Mutations in an antibody Fv directed at an Rrf2 family regulator

The starting design is an antibody Fv that sits on a mostly helical surface near the C-terminus of its target, an Rrf2 family transcriptional regulator from Planctomycetota.

Target: MIQRRGQDEMKISAKTEYGCVAMLELASQYGVGEPVRIRRIAERHRVPPRFLVQILLQLKGAGLVTSVRGAAGGYYLAKPPQEVSLGEVMEVVDGSFTGEGRSCSASPDSPAVKVLLQTWQEVGAVQRRMLDDISLADLARLVERAKLVERAEEQGE

Starting heavy chain (HC) and light chain (LC) variable domains: VH: EVQLVESGGGLVQPGGSLRLSCAASGFTFGLYDIHWVRQAPGKGLEWVAYIYSSLNLKSYADSVKGRFTISADTSKNTAYLQMNSLRAEDTAVYYCAREMLNSGGAFGYWGQGTLVTVSS VL: DIQMTQSPSSLSASVGDRVTITCRASQSIGDELAWYQQKPGKAPKLLIYSASTLQSGVPSRFSGSRSGTDFTLTISSLQPEDFATYYCQQNYVGTNPFTFGQGTKVEIK

The predicted pose of the binder on its target:
């Protein structure tokens, strides 16, 4: 009998969470004109700085962020938020996230194993397509709506 | 095959109540904002309310605040509009609509509408 | 609140005519504007989103453009099926969402 724990939710590593949060912060600051500092992301979202340094280097290497050197330096998105998908970010931070290329330790010649691998591949492809359809711009709109609702509730409407 | 089907419209007296339903299919319900838009006879379109059910985010037009409540039952893929203290000016065809991803919030999908008549 | 001033309120045109409908936003909304077509007894249908992007399945005779806070829907050569009412809608997230223009009825001349 399957355990219900985690069956209804996607497994997301802490590193992947931090990468998505960092990218969303950069998306929210897109077009403001100033690079975003690592310390601001770390403090604002409670992300450990050592993970952030590693993640931002991966994202820069993939062409999703740009850095500026110096005391006034930081990071910003390399392209508009509507051109960056959630699936893209997750793949850069955790290349095996969608299950593409997954393997099975059991015999690859077994009909049962072949059926399972094909089924997992098909499910993973659907998942990846859904993630690729969600842009950072879509998520930024939702964040703004949540902030507006929260502000209205704090003010009594 | 995105589908939105409104129901629950009808004739109601001023001061009465009515609940509209928007049954959704063909998409993951919690990933999209669901809106209510109304159109009085011979008049233009008026946005009424939205819900983003996954985070219970809601907003209302000023004309309906305090009288209408939007809600959702994600297990049934259905959004609801509870309309209380109805007035003659609430008479309209009520549509539900869904936003389209990466469109700046455009309403790509609409139901057929349900008529609400508020009359003595 | 963002007001959308749509003009004209109605127009008469012949098949083959070029038709232009305008909306003006009371403040900057970027490209967060959509255009809809509505025929009597039917729900609205999305034509254009993000000011200028044509929705899938919409004929190429429809186009949208933006200049500052002025938005334009153009039908390059009016067809019999284009006689309808057209609405613009702002979708700007920064204020109270989703204001429609008053509508433009396009009628047979």
């Amino acid at each position: 009998m399957i355990q219900r724990r985690g069956q209804d939710e996607m497994k997301i590593s802490a590193k992947t969470e931090y990468g998505c949060v960092a990218m969303l912060e950069l998306a929210s600051q897109y077009g403001v004109g100033e690079p975003v500092r690592i310390r601001r992301i770390a403090e604002r979202h409670r992300v450990p700085p050592r993970f952030l340094v590693q993640i931002l280097l991966q994202l820069k290497g993939a062409g999703l962020v740009t850095s500026v050197r110096g005391a006034a330096g930081g990071y910003y998105l390399a392209k508009p938020p509507q051109e960056v998908s959630l699936g893209e970010v997750m793949e850069v931070v955790d290349g095996s996230f969608t299950g593409e290329g997954r393997s099975c330790s059991a015999s690859p010649d077994s009909p049962a194993v072949k059926v399972l691998l094909q089924t997992w591949q098909e499910v993973g492809a659907v998942q990846r397509r859904m993630l690729d359809d969600i842009s950072l711009a879509d998520l930024a709109r939702l964040v703004e709506r949540a902030k507006l609702v929260e502000r209205a509730e704090e003010q009594g409407e | 095959e995105v589908q939105l089907v409104e129901s629950g419209g009808g004739l109601v007296q001023p001061g009465g109540s009515l609940r509209l339903s928007c049954a959704a299919s063909g998409f993951t319900f919690g990933l999209y904002d669901i809106h209510w838009v109304r159109q009085a006879p011979g008049k233009g379109l008026e946005w009424v309310a939205y819900i983003y059910s996954s985070l219970n985010l809601k907003s209302y037009a000023d004309s309906v605040k305090g009288r209408f409540t939007i809600s959702a039952d994600t297990s049934k893929n259905t959004a609801y509009l509870q309309m209380n203290s109805l007035r003659a000016e609430d008479t309209a065809v009520y549509y539900c609509a869904r936003e389209m991803l990466n469109s700046g919030g455009a309403f790509g999908y609409w139901g057929q509408g349900t008529l609400v008549t508020v009359s003595s | 609140d963002i007001q959308m001033t749509q003009s004209p309120s109605s127009l008469s045109a012949s098949v083959g005519d070029r038709v232009t409908i305008t909306c003006r936003a009371s403040q900057s909304i970027g490209d967060e504007l959509a255009w809809y077509q509505q025929k009597p007894g039917k729900a609205p249908k999305l034509l254009i989103y993000s000011a200028s992007t044509l929705q899938s399945g919409v004929p190429s005779r429809f186009s949208g453009s933006r200049s500052g806070t002025d938005f334009t829907l153009t039908i390059s050569s009016l067809q019999p099926e284009d006689f309808a009412t057209y609405y613009c809608q702002q979708n700007y997230v920064g204020t109270n969402p989703f204001t429609f223009g008053q509508g433009t009825k396009v009628e047979i001349k």

Residues are numbered sequentially along each chain, not by an antibody scheme. All structures and binding outcomes here rest on computational prediction, and none is measured.

Target Arg145 forms salt bridges with HC Asp33 and HC Glu99 and lies against HC Tyr50. Target Arg141 is held by LC Glu32, LC Asn91 and LC Val93. CDR-H2 covers target Leu142 and Ala146, while CDR-H3 reaches target Gln82, Asp133, Ser135 and Asp138. Each mutant is built on and compared with the parent, the best design up to that point.

1. Serine takes the place of HC Gly105, a CDR-H3 residue that grazes target Arg141. Introducing it is predicted to lower binding sharply. No reliable complex emerges, and the parent is kept. The loop may need glycine's small size or backbone freedom here.

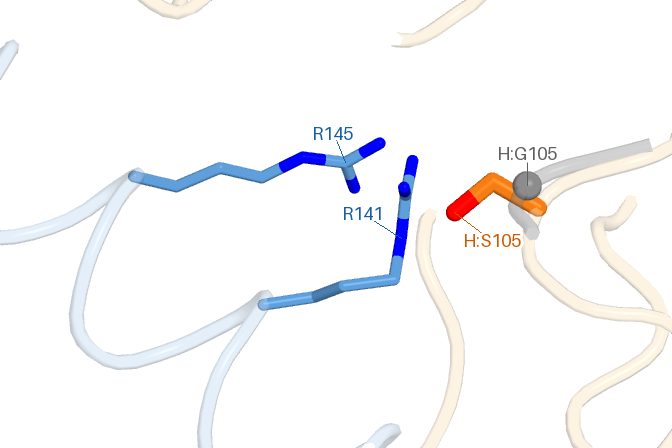
Serine in place of HC Gly105, overlaid on the parent's pose near target Arg141 and Arg145, with the old side chain gray, the new one orange and target residues blue. In every panel, a dashed line is a polar contact in that particular model; some don't hold up in repeat predictions, and the text doesn't count them.

2. Aspartate replaces HC Tyr50, which rests on target Arg145, and glutamate replaces LC Phe98, which brushes the same arginine. In terms of predicted binding, the pair leaves the Fv on par with the parent, which stays. HC Asp50 forms a salt bridge with target Arg145, LC Glu98 lightly touches target Arg141, and HC Leu57 gains a backbone hydrogen bond to target Arg145. HC Glu99 loses its salt bridge, so the arginine appears to trade one acidic partner for another.

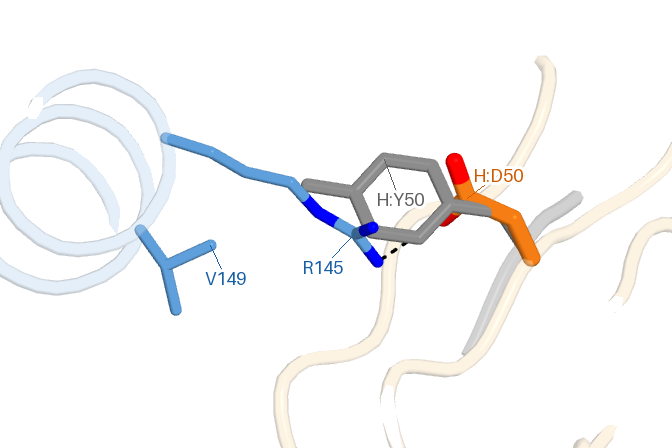
Aspartate in place of HC Tyr50, with target Arg145 and Val149.

3. Leucine replaces HC Gly104, at the edge of target Arg141, and serine replaces LC Gly94, at the edge of target Leu148. Modelled binding is badly hurt, and neither mutation is kept. The mutant has no dependable pose. Either substitution could disturb its CDR3 loop, and their effects cannot be separated.

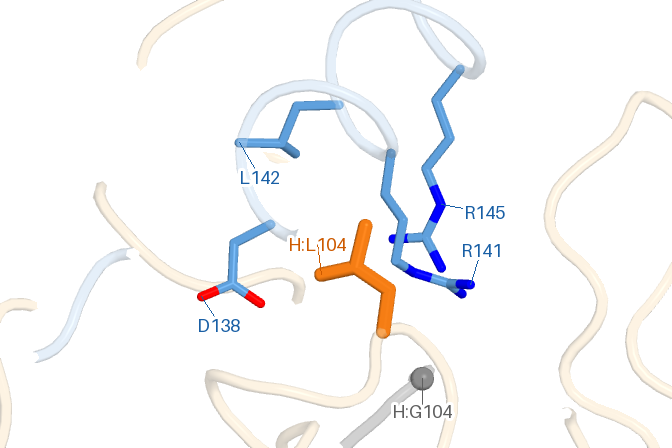
Leucine in place of HC Gly104, overlaid on the parent's pose with target Asp138, Arg141, Leu142 and Arg145.

4. The mutant assessed here has tryptophan in place of HC Glu99, a salt-bridge partner of target Arg145. Its predicted binding is far weaker than the parent's, and it is dropped. No convincing arrangement is found. The mutation removes a complementary charge and probably crowds the arginine with a large ring.

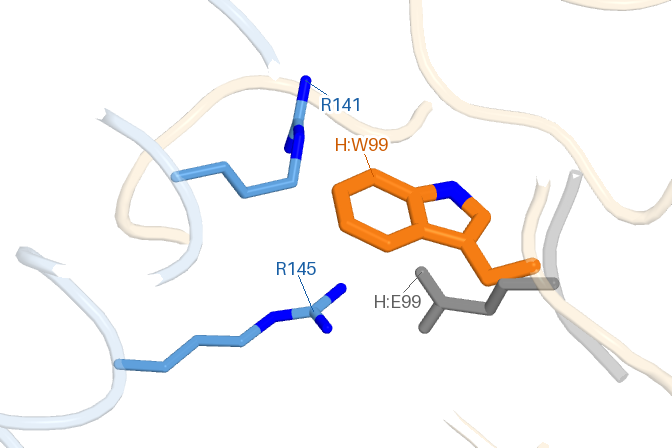
Tryptophan in place of HC Glu99, with target Arg141 and Arg145.

5. Tryptophan replaces HC Gly105, next to target Arg141. In this mutant, the computed association is much weaker than in the parent, which is retained. The Fv finds no settled position. Since serine fares similarly, even a small side chain seems hard to accommodate here.

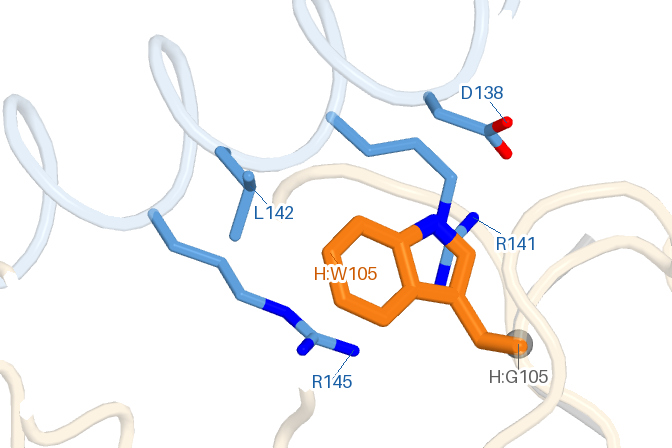
Tryptophan in place of HC Gly105, overlaid on the parent's pose with target Asp138, Arg141, Leu142 and Arg145.

6. In CDR-H2, asparagine replaces HC Tyr50 and proline replaces HC Leu57, which lie against target Arg145 and Ala146 respectively. Introducing both is expected to reduce binding greatly, so the parent stands. The complex cannot be modelled with confidence. Asparagine offers neither tyrosine's ring nor the charge of the aspartate in mutant 2, and proline may distort the backbone, but neither cause is isolated.

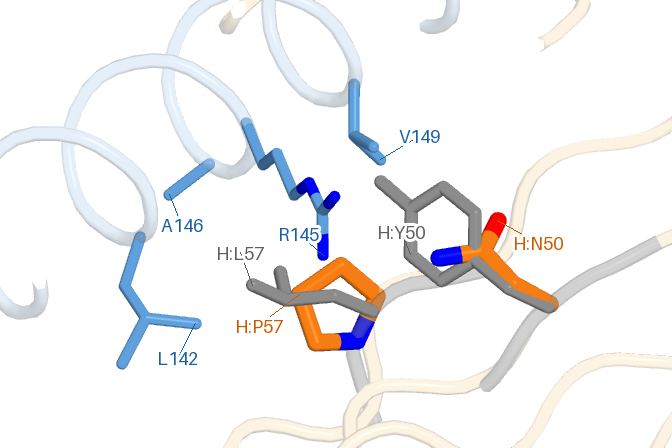
Proline in place of HC Leu57 and asparagine in place of HC Tyr50, overlaid on the parent's pose with target Leu142, Arg145, Ala146 and Val149.

7. Asparagine alone replaces HC Gly104, which skims target Arg141. In predicted binding, this makes the Fv superior to the parent, and the mutant becomes the new parent. HC Asn104 also touches that arginine only lightly, so the contacts do not explain the gain. The position evidently has room for a modest polar side chain.

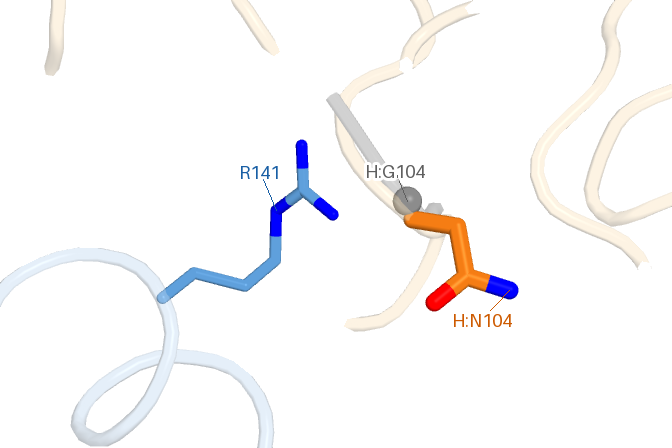
Asparagine in place of HC Gly104, with target Arg141.

8. Glutamine replaces HC Met100, which has no lasting target contact, and glycine returns in place of HC Asn104, beside target Arg141. Together they hurt computed binding and are not retained. HC Gln100 makes no stable contact either, while HC Gly104 forms a backbone hydrogen bond to target Arg141. Undoing mutant 7 plausibly accounts for the decline, though the glutamine may contribute.

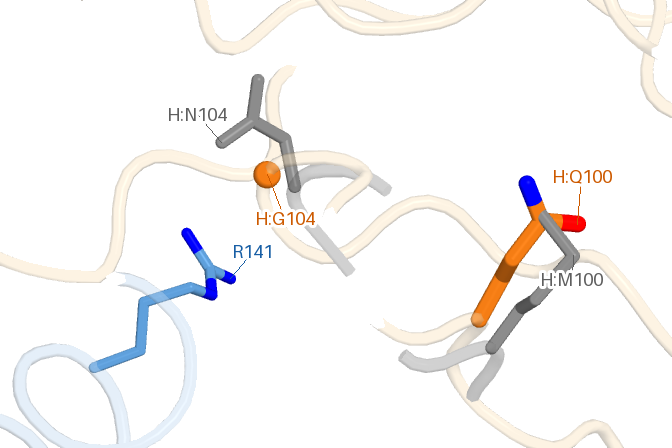
Glycine in place of HC Asn104 and glutamine in place of HC Met100, with target Arg141.

9. This mutant carries tryptophan in place of LC Val93, the CDR-L3 residue nestled against target Arg141 and Glu144. Its modelled binding is far weaker than the parent's, and it is set aside. No credible pose results, perhaps because the indole is too large to sit against the helix as valine does.

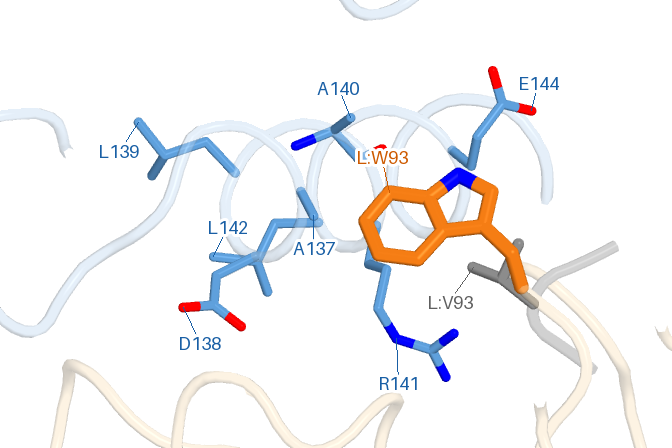
Tryptophan in place of LC Val93, overlaid on the parent's pose with target Ala137, Asp138, Leu139, Ala140, Arg141, Leu142 and Glu144.

10. Valine replaces HC Leu31, a CDR-H1 residue in marginal contact with target Met130. The mutant's predicted hold on the target is much weaker than the parent's, and the leucine stays. The model yields no trustworthy complex. So faint a contact does not explain this, though a branch close to the backbone might alter the loop.

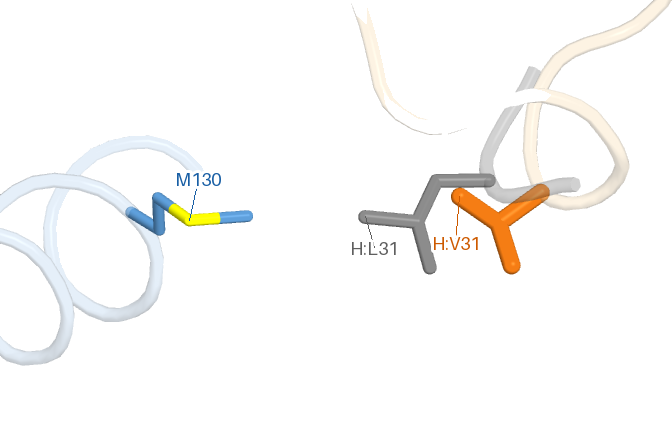
Valine in place of HC Leu31, overlaid on the parent's pose with target Met130.

11. Phenylalanine replaces HC Leu57, which in the current parent covers target Ala146 and Val149. Introducing it is predicted to lower binding severely, and the parent is unchanged. The pose is no longer well defined. Taken with mutant 6, this suggests that the patch needs leucine's shape as well as a nonpolar side chain.

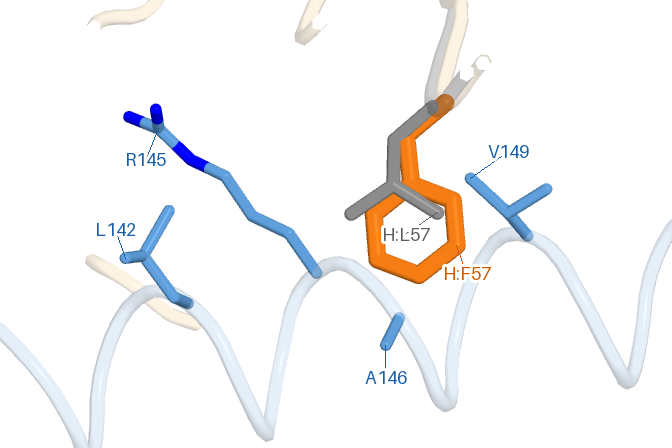
Phenylalanine in place of HC Leu57, overlaid on the parent's pose with target Leu142, Arg145, Ala146 and Val149.

12. Histidine replaces LC Asn91, which has a backbone hydrogen bond with target Arg141. For target binding, the mutant is predicted to be far inferior to the parent and is discarded. It gives no reliable placement. Histidine could in principle keep a backbone bond, so its larger ring may be displacing the loop or the arginine.

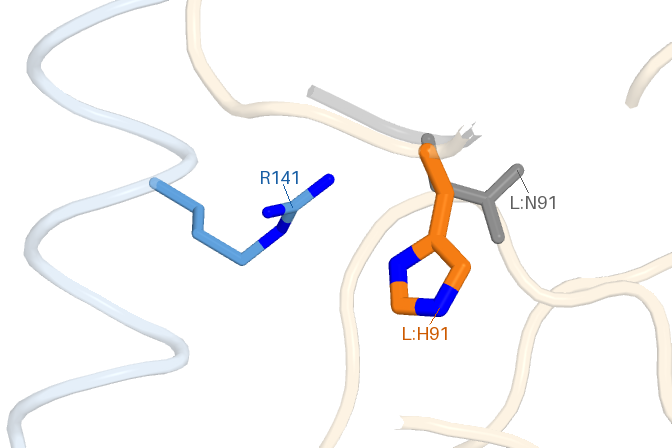
Histidine in place of LC Asn91, overlaid on the parent's pose with target Arg141.

13. Arginine replaces HC Leu101, which lies against target Asp133 and Asp138. The mutation helps computed binding greatly and is carried forward. HC Arg101 forms a salt bridge with target Asp133. HC Leu55 also comes to rest on target Leu142, and HC Asn104 gains a backbone hydrogen bond to target Arg141. A positive charge probably suits this acidic patch much better than a hydrocarbon does.

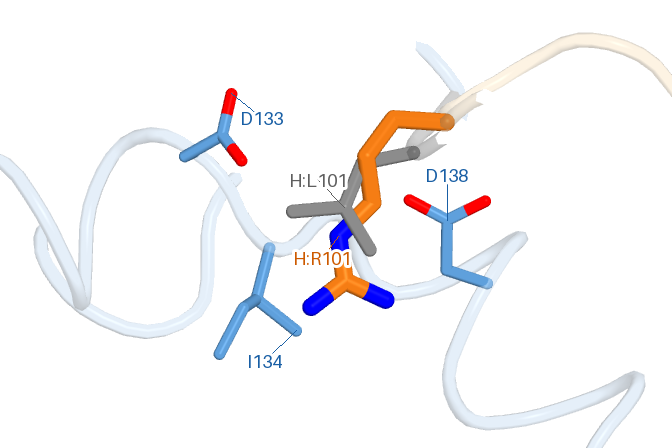
Arginine in place of HC Leu101, with target Asp133, Ile134 and Asp138.

14. Here glutamine replaces HC Asp33, a salt-bridge partner of target Arg145, and alanine replaces HC Ser53, which makes no consistent target contact. Predicted binding is stronger than the parent's, and both mutations are adopted. HC Gln33 only brushes target Leu142 and Arg145, and HC Ala53 stays clear of the target. HC Leu57 now leans on target Arg145, while HC Leu55 loses its contact with target Leu142. These shifts do not clearly explain the gain, and neither mutation can be credited alone. The lost salt bridge seems dispensable while HC Glu99 still pairs with the arginine.

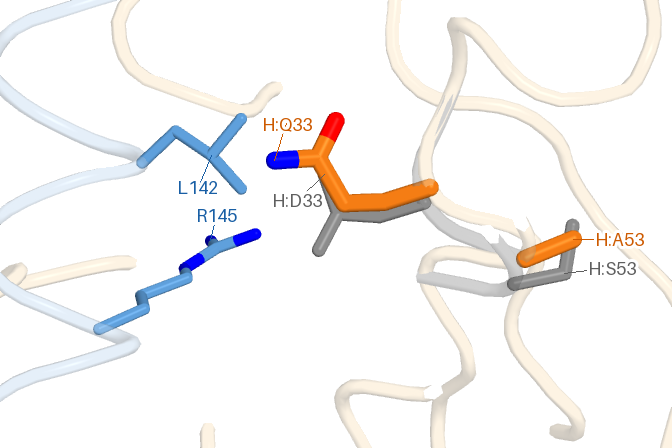
Glutamine in place of HC Asp33 and alanine in place of HC Ser53, with target Leu142 and Arg145.

15. Tryptophan replaces HC Asn102, which touches target Gln82 and hydrogen-bonds to its backbone, to target Ser135 and, through a backbone bond, to target Asp138. In this mutant, modelled binding is weaker than in the parent, which is kept. HC Trp102 spreads over target Gln82 to Ser85 and Asp133 to Ser135, bonds to the backbone of target Asp132 and Asp133, and retains the Asp138 bond. HC Gln33 settles against target Leu142. The hydrogen bonds to target Gln82 and Ser135 are lost, and the broader contact apparently does not compensate.

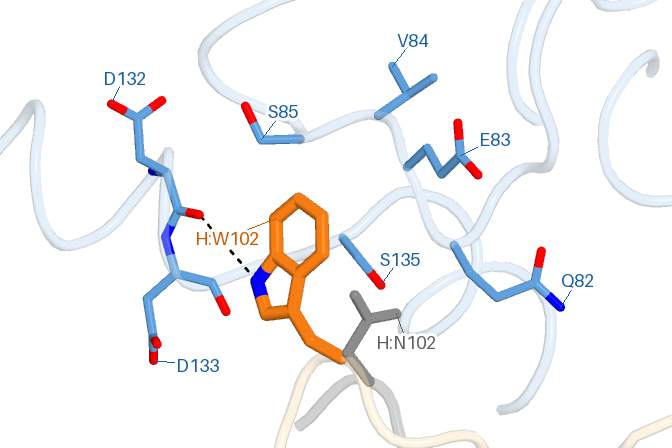
Tryptophan in place of HC Asn102, with target Gln82, Glu83, Val84, Ser85, Asp132, Asp133 and Ser135.

The best design overall is mutant 14, predicted to bind far better than the starting Fv and with a confidently modelled interface. It carries HC Gln33, Ala53, Arg101 and Asn104, with the LC unchanged.

Final sequences: VH: EVQLVESGGGLVQPGGSLRLSCAASGFTFGLYQIHWVRQAPGKGLEWVAYIYASLNLKSYADSVKGRFTISADTSKNTAYLQMNSLRAEDTAVYYCAREMRNSNGAFGYWGQGTLVTVSS VL: DIQMTQSPSSLSASVGDRVTITCRASQSIGDELAWYQQKPGKAPKLLIYSASTLQSGVPSRFSGSRSGTDFTLTISSLQPEDFATYYCQQNYVGTNPFTFGQGTKVEIK

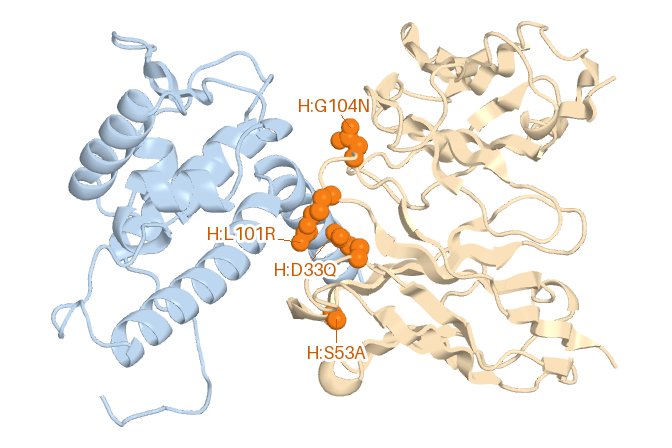
The final complex, with the target pale blue, the Fv pale orange and side chains that differ from the start as orange spheres.

The predictions favor a binder that matches the target's charges locally. Target Asp133 is best met by arginine at HC 101, with a hydrogen bond from HC Tyr32 alongside. Target Arg145 suits an acidic partner, HC Glu99, with packing from HC Tyr50, HC Leu57 and LC Phe98, and further acids bring no evident benefit. Target Arg141 is held by a salt bridge from LC Glu32, backbone hydrogen bonds with LC Asn91 and HC Asn104, and the compact LC Val93.

Elsewhere, the models prefer a small amide at HC 102 for target Gln82, Ser135 and Asp138. They retain HC Tyr52 over target Leu142 and favor leucine at HC 57 over target Ala146 and Val149. They disfavor any replacement tried for HC Gly105, valine at HC 31, and bulky rings at HC 57, 99 and 102 or LC 91 and 93.